The target was a bacterial cupin type-2 domain-containing protein. Its site consisted almost entirely of loops, with hydrophobic side chains set among charged ones.

Target sequence: MTYKKAISGELSDTAEDGGGILCIRGPKTNRGWNGIRYKTGMSANNVGARRLSMNVAIVPPGAVAYAHSHIDFEVMLYILEGRVRHEYGMDLEKVMDNQAGDFIFIKPGVPHEVINLSDTQPVVAVVARSDASEWENIEDYPSKRRPA

Starting minibinder, 88 residues: QRRRFMKRGNAEFMVRFLDAAIAEAASPEARAILERLRAAYARILAANEGIDEFEYSSEQLQEIRRVLREYATDPSSPVGQRLRALQQ

Computed backbone of the complex, before any changes:
């Protein structure tokens, strides 16, 4: 099975164009990549963004966003709900646990795997990327929990 | 197609990050791969001395990707060993 097919679909929401301000109303929750669901946000593909993209990630109870690296872009997260573990480093040996209210910056190139620490509550986070493509330029990395 | 930019500070961070990983490398073979990844970043920094944000090529990106993937799948590295175990 390839997870890229679930990400590569034509599931972009159409932006309402107000003539200089664009709005995505009631964004859909897409099946998603790597066991993660996403609320469609904004990217080059729908609002014509050139430098940024933003969406909302939903990590279901017990789920894992399997390991990957963002080679040439920055990622910022703000956790709206839940508790999450980041395992990171070249061998995924480092650990940082985070919770609702935390801001997280992931430097380009750092491999990481993201684990929902709860069996009952989702993790919900706003994700901003310094890459206008939402899903491109992500390099898969071997997971501690599932082969790539 | 797409223009790619790197902040000097981010590349400098990656060099320091990789130096720490090299110091803790599980084997000489794993260390050698990490050193090649570090060298790829170091070459980019050297080519852009004095510039805080600079464009880099798709060839440079592909080199980083190849070496990263090599480390991640090599049986000499802890992550590569785990990958092999999971595939059994």
């Amino acid at each position: 099975m390839t997870y890229k097919k679930a990400i590569s679909g034509e599931l972009s929401d159409t932006a309402e164009d107000g003539g200089g301000i664009l709005c995505i109303r009631g964004p859909k929750t897409n099946r998603g990549w790597n066991g993660i669901r996403y609320k469609t946000g904004m990217s080059a593909n729908n609002v014509g963004a050139r430098r940024l993209s933003m969406n909302v990630a939903i990590v279901p109870p017990g789920a894992v966003a399997y390991a990957h690296s963002h080679i040439d872009f920055e990622v910022m997260l703000y956790i709206l709900e839940g508790r999450v573990r980041h395992e990171y480093g070249m061998d995924l040996e480092k650990v940082m646990d985070n919770q609702a209210g935390d801001f997280i910056f992931i430097k380009p190139g750092v491999p990481h795997e993201v684990i929902n620490l709860s069996d009952t509550q989702p993790v919900v986070a706003v994700v901003a990327r310094s890459d206008a493509s939402e899903w491109e330029n992500i390099e898969d990395y071997p997971s501690k929990r599932r082969p790539a | 197609q797409r223009r790619r930019f790197m902040k000097r500070g981010n590349a400098e961070f990656m060099v320091r990050f990789l130096d720490a990983a090299i110091a803790e490398a599980a084997s000489p073979e794993a260390r050698a791969i990490l050193e090649r990844l570090r060298a790829a970043y170091a070459r980019i920094l050297a080519a852009n001395e004095g510039i805080d944000e600079f464009e880099y090529s798709s060839e440079q990106l592909q080199e980083i990707r190849r070496v990263l993937r090599e480390y991640a799948t090599d049986p000499s590295s802890p992550v590569g060993q785990r990958l092999r175990a999971l595939q059994q």

The site included target residues I71 to E74, G89 to L92, K107 to V110 and N137 to P147. All structures and effects on binding described here were computed, and none was measured. Each candidate was made by editing the working design, the best binder up to that point.

The first candidate carried F17T in helix 1, where the phenylalanine had rested against target G89, M90 and V110. Predicted binding was greatly reduced. Threonine made no lasting contact, and binder F13 also lost target V110. A short, polar side chain probably could not reach across this hydrophobic patch.

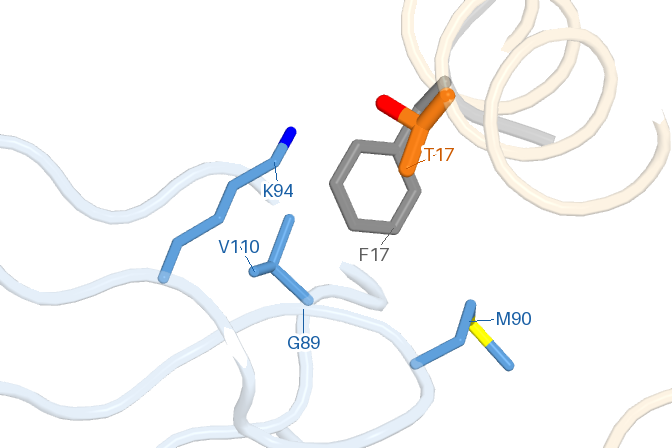
F17T beside target G89, M90 and V110, with the old side chain gray, the new one orange and target residues blue. Here and below, any dashes link polar atoms that lie close in one sampled model; some don't hold up in repeat predictions, and the text doesn't count them.

R2F, F17L and L86F were tried together. Binder R2 had formed a salt bridge with target D131, F17 had covered the target's M90 patch, and L86 in helix 4 had touched target P147. This was a far poorer predicted binder. It could not be placed reliably on the target, so no contacts were available to explain the loss.

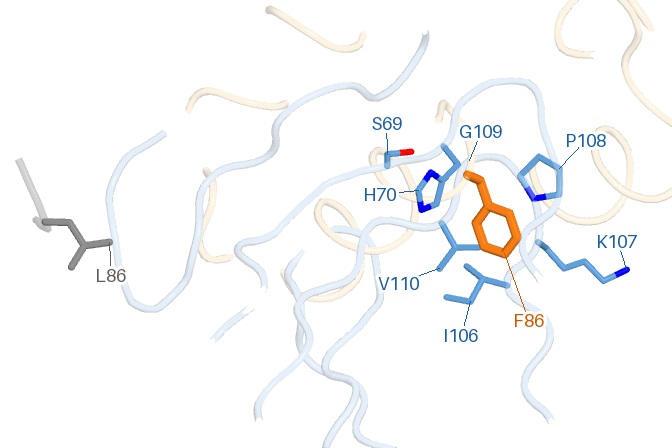
L86F laid onto the earlier design's pose, with target S69, H70 and I106 to V110.

In helix 3, R65N replaced an arginine that had lain against target E139 and formed a salt bridge with it. Predicted binding was improved, and the candidate became the working design. Asparagine kept the contact through a hydrogen bond, while nearby packing shifted a little. A compact polar group may have suited this spot better than a long, flexible one.

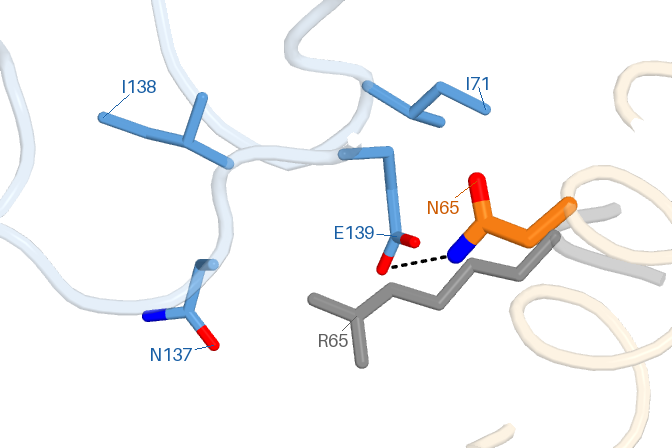
R65N with target I71, N137 and E139.

A21L and L34Q both faced target M90, which binder A21 had grazed from helix 1 and L34 had contacted from helix 2. The pair sharply reduced predicted binding and left no dependable model of the complex. Crowding by leucine or a polar glutamine beside the methionine could have been responsible, but neither edit was tested alone.

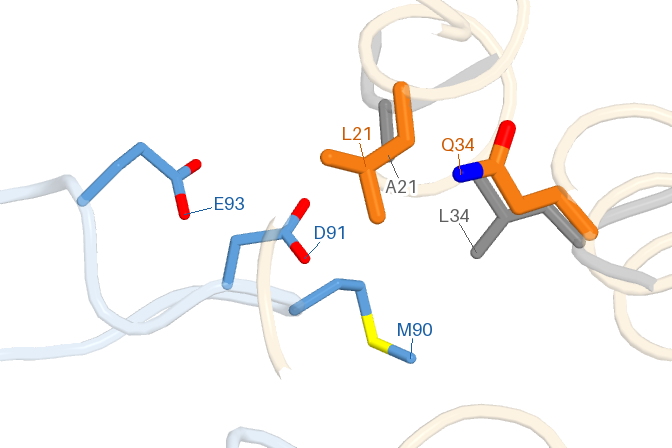
A21L and L34Q laid onto the earlier design's pose, near target M90, D91 and E93.

Another candidate combined L34K, Y56F and L61I. Binder L34 had touched target M90, Y56 in a loop had hydrogen-bonded to target D72, and L61 in helix 3 had met target I71 and D72. Predicted binding was much reduced. K34 traded the methionine for a salt bridge with target D91, while F56 and I61 both lay against I71 and D72. The tyrosine's hydrogen bond was gone, as was the backbone bond from binder V79 to D91. The new charge pair apparently did not repay these combined losses.

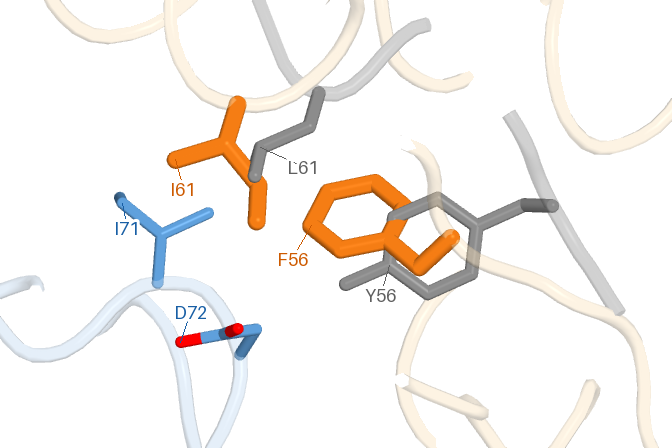
L61I and Y56F with target I71 and D72.

L86A trimmed a leucine that had leaned on target R146 and P147. Predicted binding was essentially unchanged, and the edit was not kept. Alanine only brushed target K144, which suggested that the leucine's contacts near the target's chain end had contributed little.

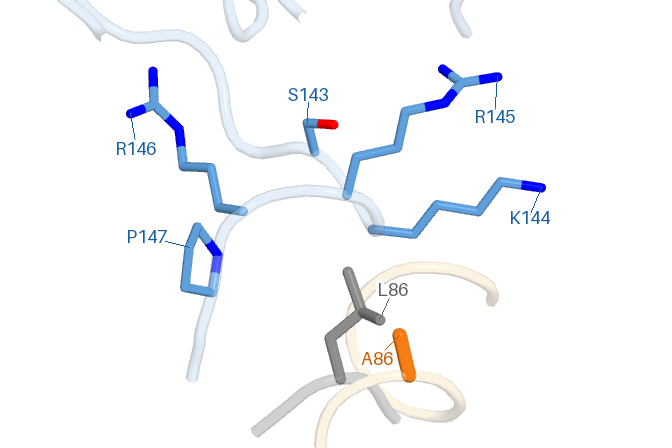
L86A alongside target S143 to P147.

F17Y, N65K and L68H altered binder residues that had contacted, respectively, the target's M90 patch, E139 and Y141. The candidate was about as good a predicted binder as the working design, which stayed in place. Y17 held target G89 and V110 but not M90, and K65 reached target I71, N137 and E139. H68 met target I71 and P111 and hydrogen-bonded to the backbone of G109. Gains and losses may have cancelled.

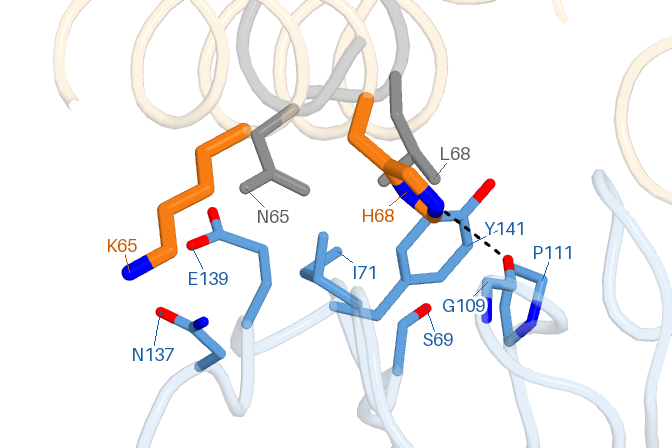
L68H and N65K among target I71, G109, P111, N137, E139 and Y141.

N10H changed a helix 1 asparagine that was in only light contact with target E74, K107 and P108. The result was a poorer predicted binder. Histidine settled against P108 and hydrogen-bonded to its backbone, so the contacts did not account for the decline.

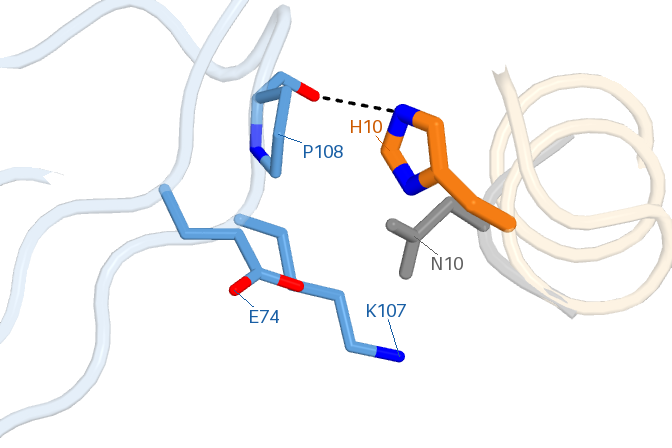
N10H with target E74, K107 and P108.

In helix 4, L83W was paired with L86A. Binder L83 had touched target P142 and A148, and L86 had touched target R146 and P147. The pair improved predicted binding, and both edits were carried forward. W83 lay on P142, whereas A86 had no stable partner. Since L86A alone had been neutral, the tryptophan was the likely source of the gain, perhaps because its broad ring suited the face of the proline.

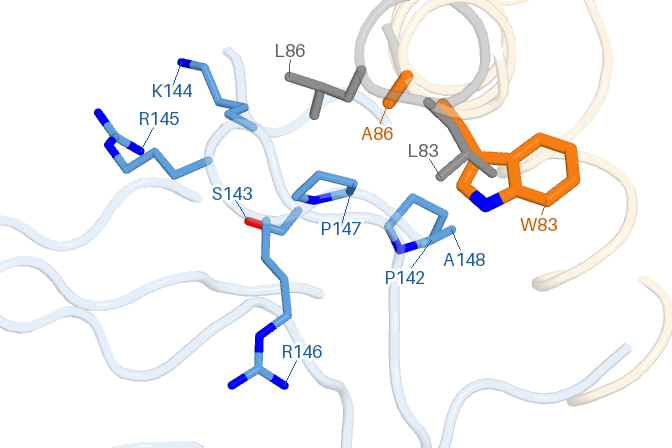
L83W and L86A along target P142 to A148.

L61V shortened a leucine that had sat against target I71. Predicted binding was reduced. Valine still touched I71, but it may have filled the space less well, and its branching near the backbone is generally less favorable in a helix.

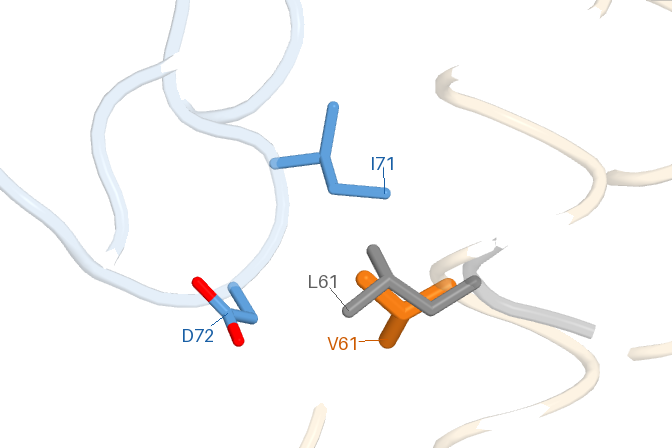
L61V next to target I71 and D72.

R4S and M14L came next. Binder R4, in a loop, had formed a salt bridge with target D72, and M14 in helix 1 had contacted target G109. Together they made a much poorer predicted binder. S4 hydrogen-bonded to D72 and L14 touched target P108 and G109, but binder Y56 lost its bond to D72, and binder R82 came near the like-charged target K144. Weaker pairing with D72 was a plausible cause, though the two edits were not separated.

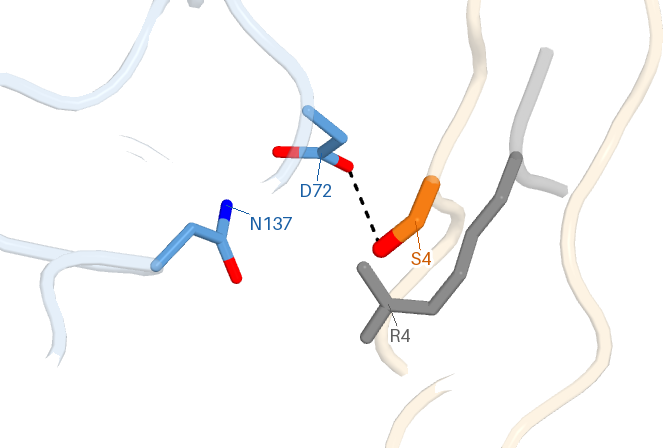
R4S with target D72 and N137.

F17M exchanged the ring that spanned target G89, M90 and V110 for a flexible chain. This left predicted binding about the same, and the working design retained phenylalanine. Methionine contacted only M90, while binder Q87 picked up target A148. Set beside F17T, the result suggested that hydrophobic reach mattered more here than aromaticity.

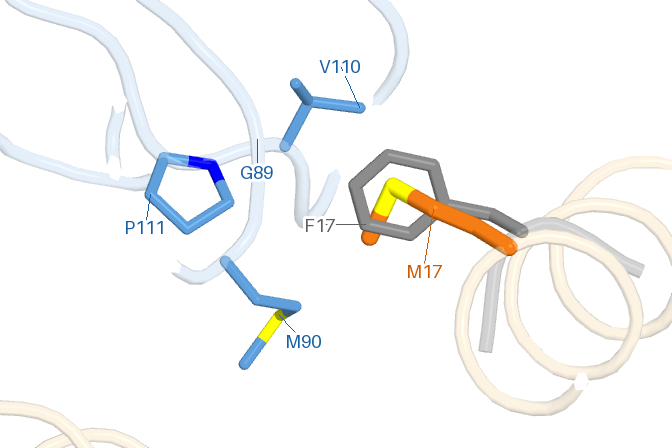
F17M with target G89, M90, V110 and P111.

N10Q, I64M and R69M were applied at once. Binder N10 had rested on target P108, I64 in helix 3 had met target I71, and R69 had skimmed target M1, T2 and E139. Predicted binding was greatly reduced. No trustworthy arrangement of the complex emerged, leaving the cause unresolved.

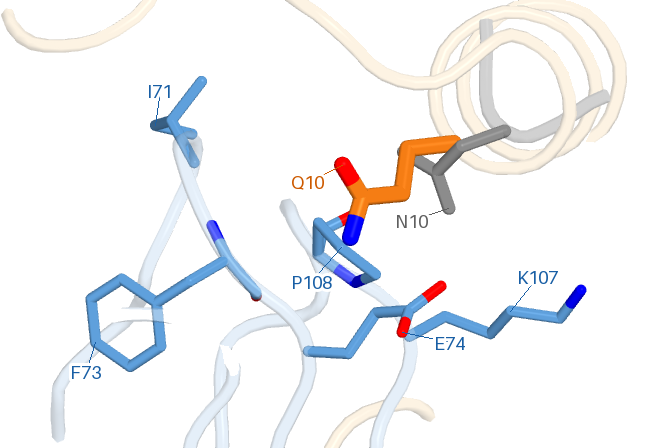
N10Q laid onto the earlier design's pose, near target E74, K107 and P108.

I51R changed a binder loop residue with no persistent target contact, and the accompanying W83Y changed the ring on target P142. Predicted binding was effectively unchanged, and neither edit was adopted. R51 also found no partner, and Y83 stayed on P142, consistent with either aromatic ring serving there.

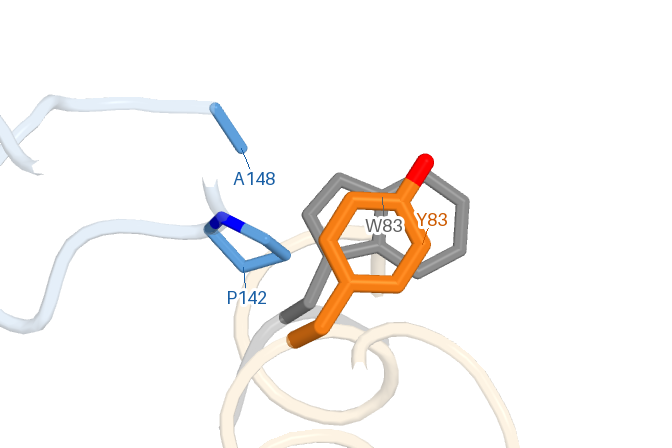
W83Y with target P142 and A148.

Y71R replaced a helix 3 tyrosine that had pressed against target M90 and D91 and hydrogen-bonded to the latter. This single edit gave a far poorer predicted binder, whose position on the target was uncertain. Although arginine can pair with aspartate, it probably could not reproduce the tyrosine's combination of flat packing surface and well-placed hydroxyl.

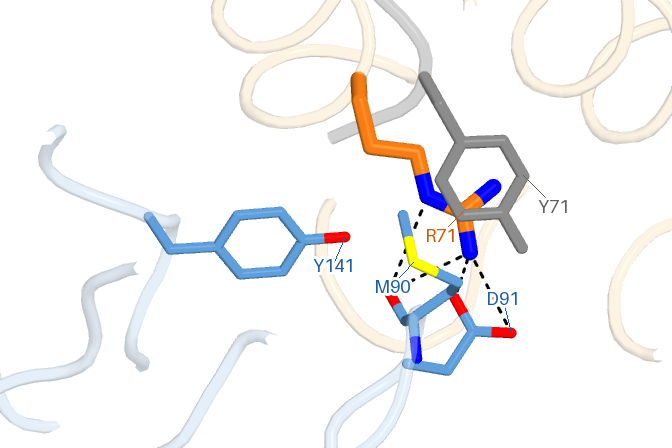
Y71R with target M90, D91 and Y141.

R2N, F13W and V79M formed one candidate. In the working design, R2 had paired with target E136, F13 had covered target K107 and V110, and V79 in helix 4 had touched target D91 and made a backbone hydrogen bond to it. Predicted binding was improved, and all three entered the working design. N2 only grazed target N137, and W13 kept the phenylalanine's partners. M79 preserved the D91 interactions and extended to target L92, P142, S143 and K144. Bridging two target loops may have helped, but no edit could be credited individually.

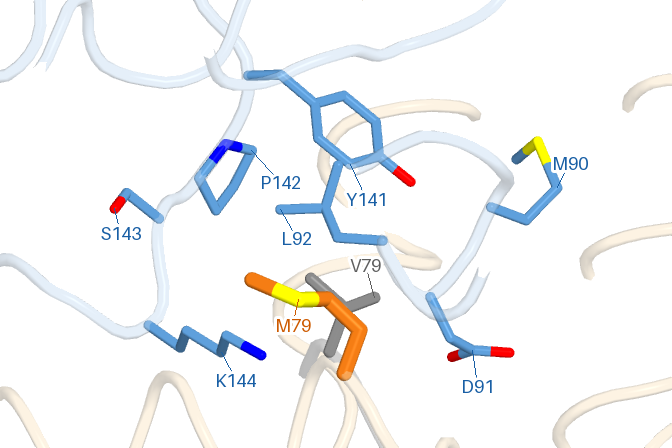
V79M with target D91, L92 and P142 to K144.

N65H, A72V and R82A were then combined. Binder N65 had hydrogen-bonded to target E139, A72 had sat against target Y141 and P142, and R82 had bonded to the backbone of target D91 while touching K144. Predicted binding was sharply reduced. H65 kept the hydrogen bond and V72 kept both neighbors, but A82 touched only target R145, and binder M79 lost its backbone bond to D91. Loosening the hold on D91 may have outweighed any relief of charge repulsion near K144, though crowding by valine was also possible.

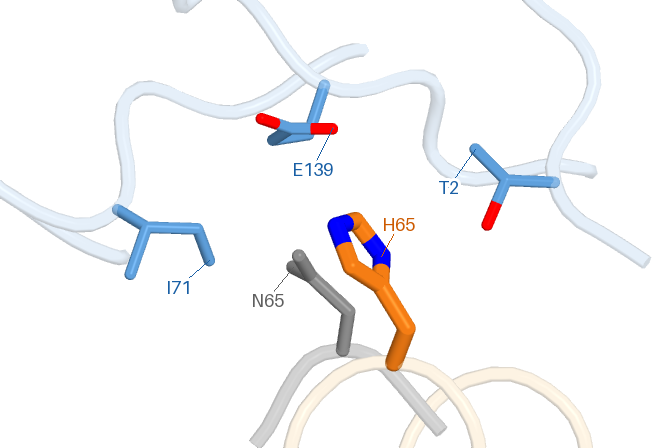
N65H with target T2, I71 and E139.

The best design overall carried R2N, F13W, R65N, V79M, L83W and L86A. It was a far better predicted binder than the start, and its interface was modelled with confidence.

Final sequence: QNRRFMKRGNAEWMVRFLDAAIAEAASPEARAILERLRAAYARILAANEGIDEFEYSSEQLQEINRVLREYATDPSSPMGQRWRAAQQ

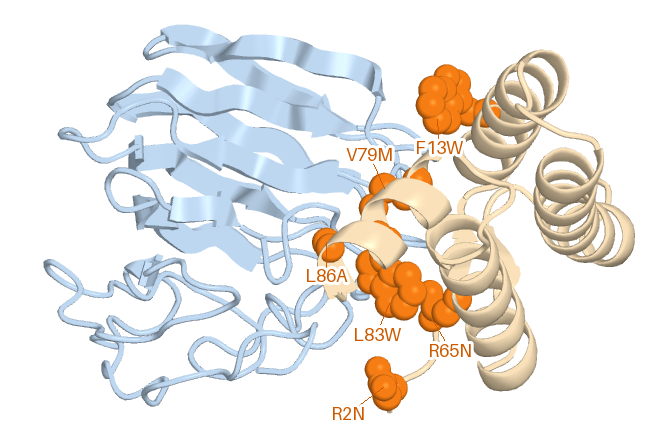
The whole final complex, with the target pale blue, the binder pale orange and side chains that differ from the start as orange spheres.

The predictions favored a binder that surrounded target M90 with hydrophobic side chains and hydrogen-bonded to D91. On the binder, that meant tyrosine at 71 and phenylalanine or methionine at 17, probably supported by L34 and R82. Leucine was preferred to valine at 61, against target I71. Asparagine was preferred to histidine at 10, near target P108, and to arginine at 65, beside target E139. Grouped edits also pointed to an aromatic ring at 83 on target P142, methionine at 79 together with W13 and N2, and retention of R4 and Y56 at target D72. Position 86 needed no more than alanine. The clearest things to avoid were a short polar residue at 17 and arginine at 71, along with combinations that stripped polar bonds from target D72 or D91.